The surface this nanobody covers is mostly helical, with a short loop at one edge, and it mixes charged side chains with hydrophobic ones. It belongs to an ArpU family transcriptional regulator from Peribacillus.

Target sequence: MKENQPQFTEKEIHKLVIAELRKYKVLKIQLANLKERNRAGMSDLFPIIRERDEKNYLKVNQIERAIEESLDTLERELIEKKYLSTQDPTDLEVYLEMGIKKAKYYAKKKEALNSIATALGMI

Starting nanobody: QVQLVESGGGLVQAGGSLRLSCAASGFTLDGGVLRWYRQAPGKEREWVAAIMLLFDSTYYADSVKGRFTISRDNAKNTVYLQMNSLKPEDTAVYYCNVKPSFFSSDGESYWGQGTQVTVSA

Modelled complex:
Amino acid sequence: MKENQPQFTEKEIHKLVIAELRKYKVLKIQLANLKERNRAGMSDLFPIIRERDEKNYLKVNQIERAIEESLDTLERELIEKKYLSTQDPTDLEVYLEMGIKKAKYYAKKKEALNSIATALGMI
Amino acid sequence: QVQLVESGGGLVQAGGSLRLSCAASGFTLDGGVLRWYRQAPGKEREWVAAIMLLFDSTYYADSVKGRFTISRDNAKNTVYLQMNSLKPEDTAVYYCNVKPSFFSSDGESYWGQGTQVTVSA
């Protein structure tokens, strides 16, 4: 019998998801740099360099799976444009570029963040 | 100069197989993401599958999991979609889309022209 609900509010969960998406950007760059160094003929000599690199690879894959497999096409575009771009666009800039109305944008944003949170086991 | 060309579509009986190709020219498929989409007449474009080109991680829509498989030939700068156990509902124009740079705000994605797949009952 469950007496307690999850401790996090929706807003708090969304902040955590957004933080994970921003970390994912950095982690992906770090792994790309690692692959580039290893490609110089050393990749077969160092299949696993550090436990940290294995953890980072797993986290990257989990976030990619969430983005590709748990979101619809519009939600994916929204997450990529808003949180995975090198720009820091406002919500207004994103939904105008996407060509959708404000109400639909915020509904899709909420759905996308909730889907990613679920896929990552946060809720 | 930058171009994606899909090929390998055709007419096939239900239960049959086809292999689609997405060949890139003008850039190398060595990073970013390549996604397959399909669009049946009168329907919205539907995501089918993706490959993350850094480590070849693949992802599939539930409707095609276990039947479709992405593979690559780096020497030919080409990604393949092997489609097995085809069903009439797989009938569509199939498109590949490539985003060569993951996180660039000016990162362009490129679309091929599409290849028709028709699965007869």

Residues are numbered sequentially along each chain, without an antibody numbering scheme. Every structure and binding outcome here is computed, and none is measured. Each variant is built on the best design so far, which we call the reference, and is compared with it.

## Variant 1: L54D

L54D is predicted to weaken binding severely. In CDR2, Leu54 lies against target Lys28, Leu31, Ala32 and Lys35, while the aspartate variant has no reliable placement. Losing that nonpolar contact may cost more than a charge near two lysines repays in this setting.

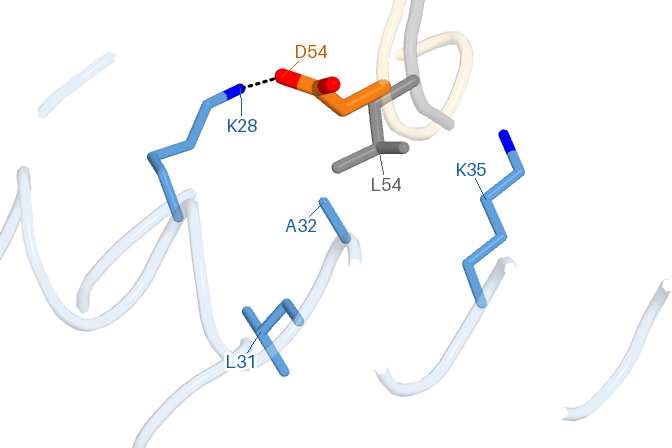
L54D is shown with the old side chain gray, the new one orange, and target Lys28, Leu31, Ala32 and Lys35 blue. Dashes in these pictures mark polar contacts in a single prediction; only those that persist from model to model count as bonds in the text.

## Variant 2: F103E

F103E is predicted to destabilize the complex greatly. Phe103, in CDR3, rests against target Tyr24, Lys25 and Lys28 and makes a backbone hydrogen bond with Thr86. Glutamate leaves the pose uncertain, suggesting that these lysines offer a ring their hydrocarbon stems more readily than they offer an acid their charge.

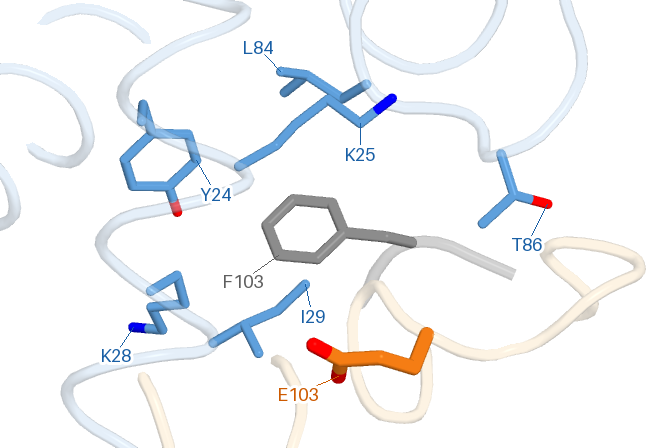
F103E is overlaid on the reference pose near target Tyr24, Lys25, Lys28 and Thr86.

## Variant 3: M52L

With M52L, the nanobody is predicted to bind far more weakly. Met52 in CDR2 lies along target Glu64 and Glu68, and the leucine variant cannot be placed with confidence. Both residues are hydrophobic, so leucine's shorter, branched shape may be the problem.

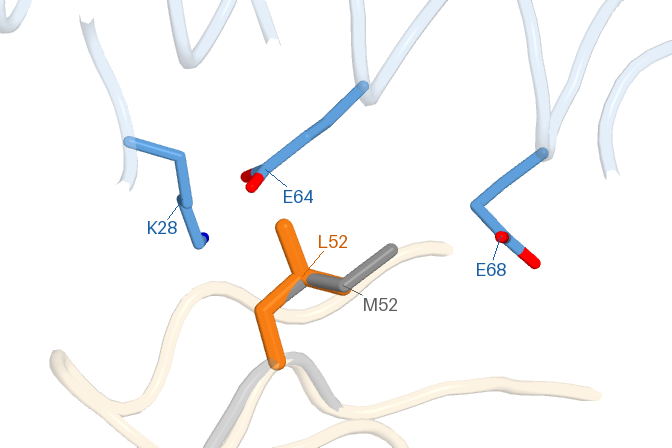
M52L is overlaid on the reference pose beside target Lys28, Glu64 and Glu68.

## Variant 4: S104F

S104F is far inferior by the score. Ser104 in CDR3 only grazes target Thr86, and phenylalanine yields no dependable pose. So faint a contact does not explain the loss, though a large ring might disturb the loop.

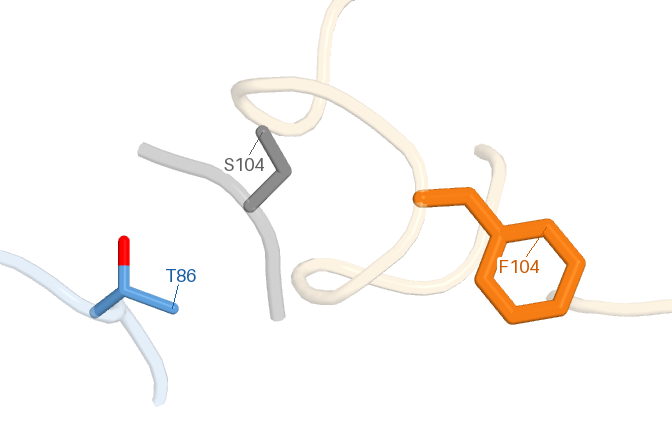
S104F is overlaid on the reference pose next to target Thr86.

## Variant 5: R35K

R35K is predicted to impair binding heavily. Binder Arg35, in CDR1, forms salt bridges with target Glu68 and Glu80 while lying against the like-charged Arg76. Lysine keeps the charge, yet the pose becomes uncertain. Spanning two acids probably takes arginine's broad guanidinium group.

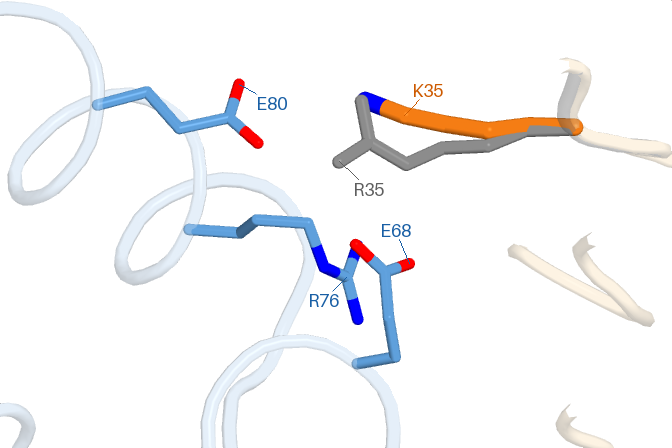
R35K is overlaid on the reference pose among target Glu68, Arg76 and Glu80.

## Variant 6: L54D, S57N and S109N

Together, L54D, S57N and S109N are predicted to weaken binding sharply, and no trustworthy pose emerges. In the reference, binder Ser57 in CDR2 hydrogen-bonds to target Asn61, while Ser109 in CDR3 has no lasting contact. The asparagines evidently fail to offset the loss seen with L54D alone.

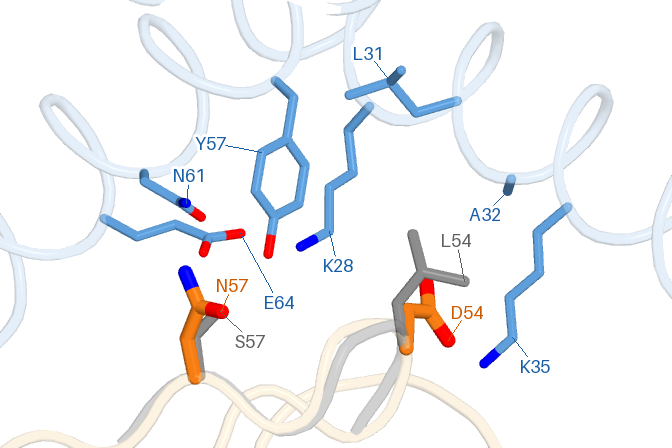
L54D and S57N are overlaid on the reference pose near target Lys28, Lys35, Asn61 and Glu64.

## Variant 7: M52Y, L54D and S109N

The combination of M52Y, L54D and S109N is predicted to strengthen binding, and it becomes the reference. Tyr52 keeps methionine's contacts with target Glu64 and Glu68 and adds a hydrogen bond to Glu68. Asp54 forms a salt bridge with target Lys28 and retains the backbone hydrogen bond to Lys35, despite sitting near Glu64. Asn109 stays clear of the target.

Tyr52 may steady CDR2 enough for the aspartate to find its partner. M52Y is never tested alone, however, so the gain belongs to the set.

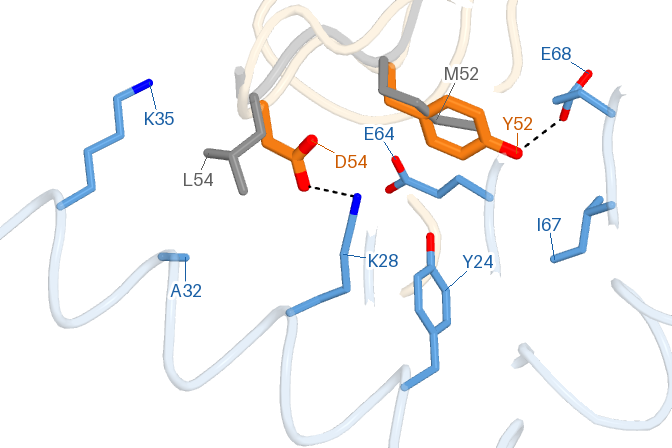
M52Y and L54D are shown with target Lys28, Lys35, Glu64 and Glu68.

## Variant 8: Y59R

Y59R is predicted to destabilize the complex markedly. Tyr59 in CDR2 hydrogen-bonds to target Asn61 and Glu64 and lies across Glu64, Arg65, Glu68 and Glu69. Arginine might seem suited to those acids, but it gives no reliable pose. It lacks the ring and could be repelled by Arg65.

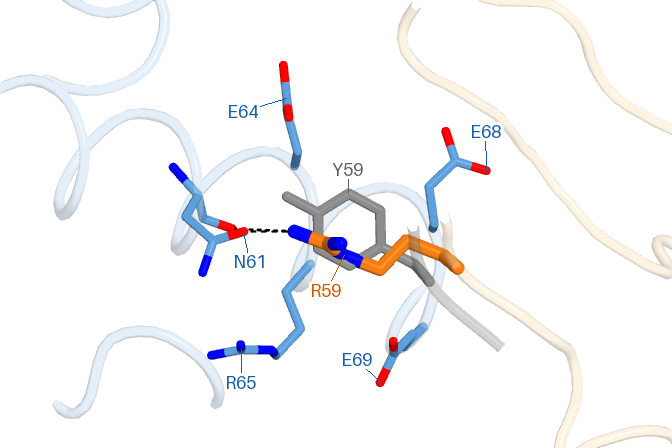
Y59R is shown with target Asn61, Glu64, Arg65, Glu68 and Glu69.

## Variant 9: Y59I

The Y59I variant is predicted to bind more weakly. Isoleucine still touches target Arg65, Glu68 and Glu69, but loses the hydrogen bonds to Asn61 and Glu64. Hydrophobic contact seems to do only part of tyrosine's job.

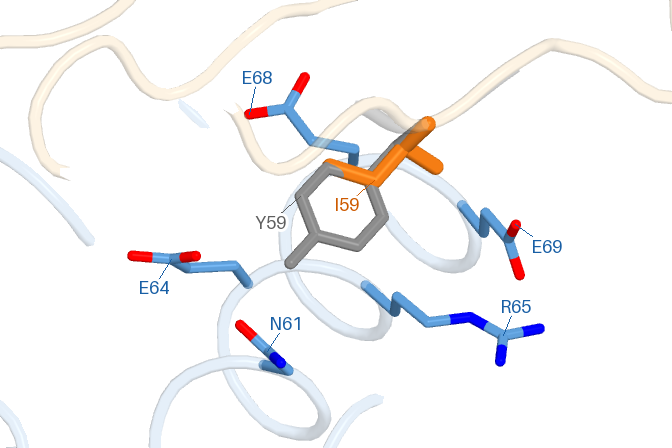
Y59I is shown beside target Asn61, Glu64, Arg65, Glu68 and Glu69.

## Variant 10: F55Y

F55Y leaves predicted binding essentially unchanged and is not kept. Phe55 in CDR2 contacts target Leu31, Lys35 and Tyr57. Tyrosine gives up the Lys35 contact and gains a hydrogen bond to the Leu31 backbone, apparently an even trade.

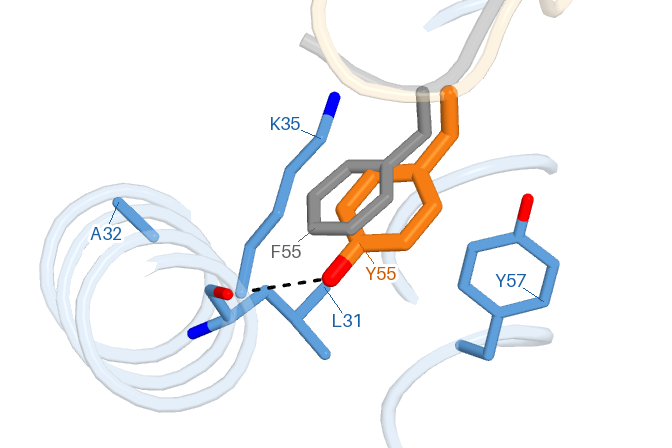
F55Y is shown with target Leu31, Ala32, Lys35 and Tyr57.

## Variant 11: Y52K

Y52K is predicted to impair binding severely. Lysine does not pair with tyrosine's partners, target Glu64 and Glu68. The nanobody adopts a different pose, with Lys52 meeting target Pro6, Gln7 and Phe8 and forming a salt bridge with Glu12. A complementary charge appears unable to replace tyrosine's fit at the original site.

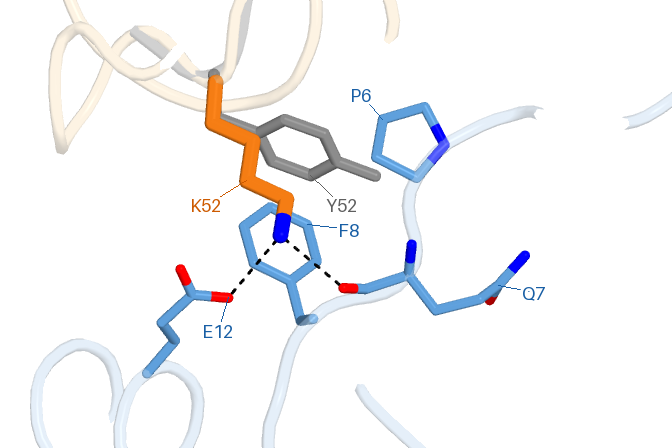
Y52K is shown near target Pro6, Gln7, Phe8 and Glu12, with the reference binder superimposed.

## Variant 12: S57N

S57N is predicted to stabilize the complex, and we carry it forward. Binder Ser57 hydrogen-bonds only to target Asn61, whereas the longer amide also reaches Glu64, a plausible source of the gain. The same edit was part of variant 6, which lacked Tyr52, so its value may depend on its neighbors.

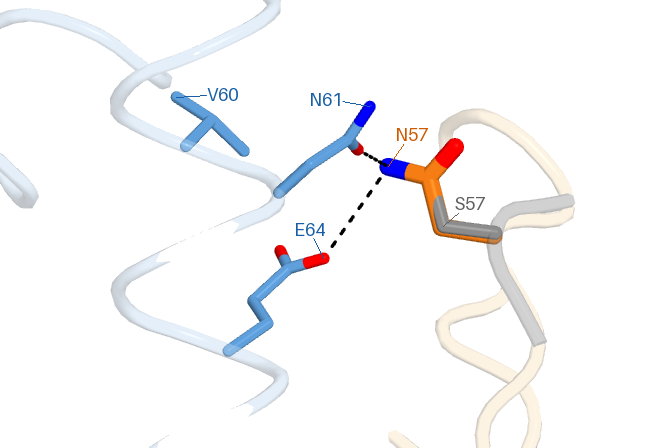
S57N is shown with target Val60, Asn61 and Glu64.

## Variant 13: Y52L, F55Y and S105G

Combining Y52L, F55Y and S105G gives a variant that is much inferior by the score. The pose changes: Leu52 meets target Phe8, Glu12 and Leu16, and Tyr55 meets Lys15 and Ala19. In CDR3, Gly105 trades serine's hydrogen bond to target Gln87 for a backbone bond to Lys59. Leucine at 52 is a suspect, given variant 3, but these edits cannot be separated.

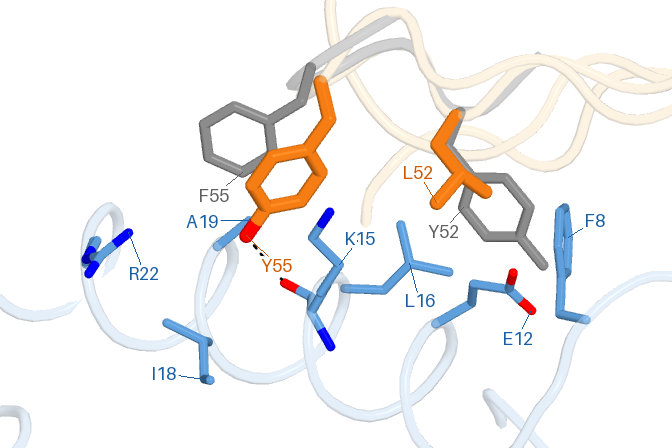
Y52L and F55Y are shown near target Phe8, Glu12, Lys15, Leu16 and Ala19, with the reference binder superimposed.

## Variant 14: D54Q

D54Q is predicted to weaken binding. Glutamine keeps the backbone bond to target Lys35 but replaces the Lys28 salt bridge with a hydrogen bond to that residue's backbone. With Tyr52 present, the charge at 54 seems worth its proximity to target Glu64.

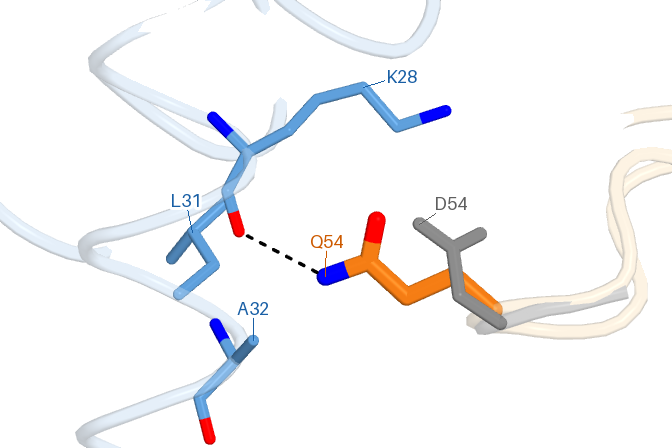
D54Q is shown with target Lys28, Leu31 and Ala32.

## Variant 15: A50V, F55H and F103Y

A50V, F55H and F103Y together are predicted to impair binding. Val50 in CDR2 touches target Glu68, as alanine does. His55 leaves target Tyr57 and gains contacts that include a hydrogen bond to Glu64. Tyr103 merely brushes target Thr86, losing phenylalanine's contacts with Tyr24, Lys25, Lys28 and Leu84. That is the most visible loss, although no edit is isolated.

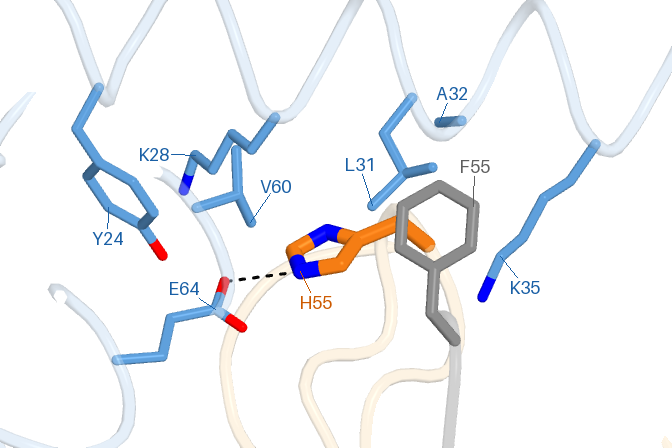
F55H is shown with target Lys28, Leu31, Ala32, Lys35 and Glu64.

## Variant 16: F102L

With F102L, the nanobody is predicted to bind more tightly, giving a new reference. Phe102 in CDR3 touches target Leu84, while leucine reaches both Leu84 and Tyr24. The smaller side chain probably settles between them more easily.

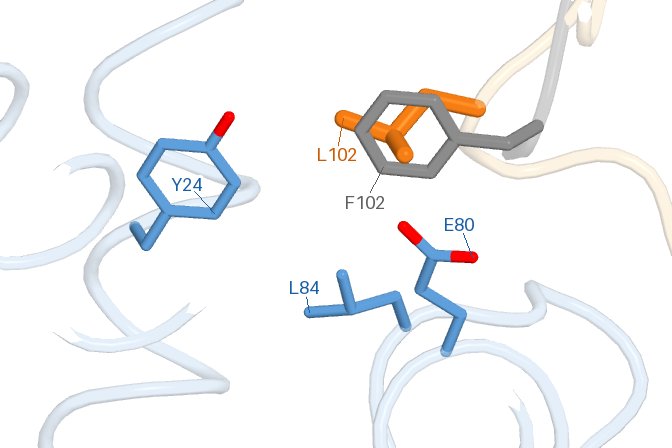
F102L is shown with target Tyr24, Glu80 and Leu84.

## Variant 17: S101D

S101D makes no appreciable difference to predicted binding, so the reference stands. Neither serine nor aspartate at this CDR3 position makes sustained contact with the target, leaving the new charge without a partner there.

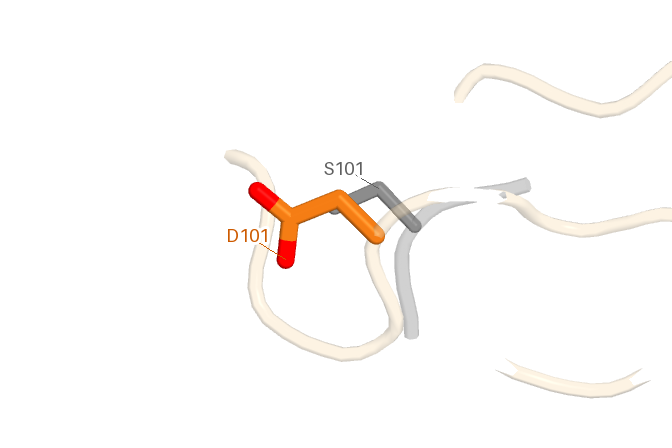
S101D is shown with no target residue close enough to draw.

## What the predictions favor

The best design is variant 16, carrying M52Y, L54D, S57N, F102L and S109N. It is far superior to the start by the score, and its interface is modelled with confidence.

Final nanobody: QVQLVESGGGLVQAGGSLRLSCAASGFTLDGGVLRWYRQAPGKEREWVAAIYLDFDNTYYADSVKGRFTISRDNAKNTVYLQMNSLKPEDTAVYYCNVKPSLFSSDGENYWGQGTQVTVSA

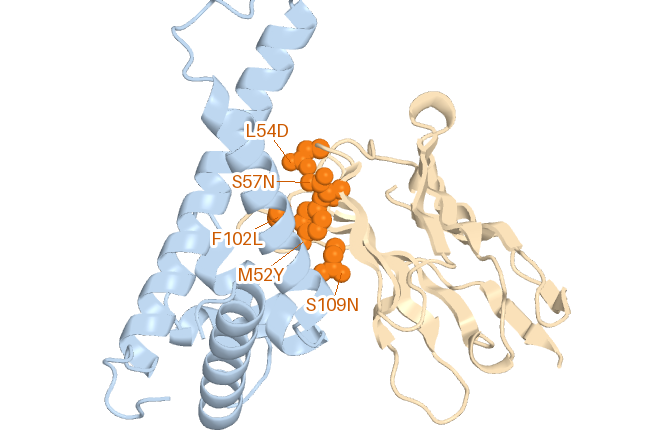
The final complex shows the target in pale blue, the binder in pale orange, and the side chains that differ from the start as orange spheres.

Along the target's stretch from Asn61 to Glu69, the predictions favor side chains that combine close fit with hydrogen bonding: tyrosines at binder positions 52 and 59, and asparagine at 57. They favor arginine at 35 to bridge target Glu68 and Glu80. Binder Lys99 and framework Lys65 add salt bridges to Glu80 and Glu69, though neither is varied.

Aspartate at binder position 54 suits target Lys28, but is favored only in designs that also have Tyr52. Position 55 accepts phenylalanine or tyrosine against target Leu31 and Tyr57. The patch around target Tyr24 and Leu84 favors nonpolar partners, leucine at 102 and phenylalanine at 103.

The edits to avoid are leucine or lysine at 52, arginine or isoleucine at 59, lysine at 35, glutamine in place of Asp54, glutamate at 103 and a bulky ring at 104. Although this surface is rich in charge, an opposite charge seems to help only where the surrounding fit holds it in place.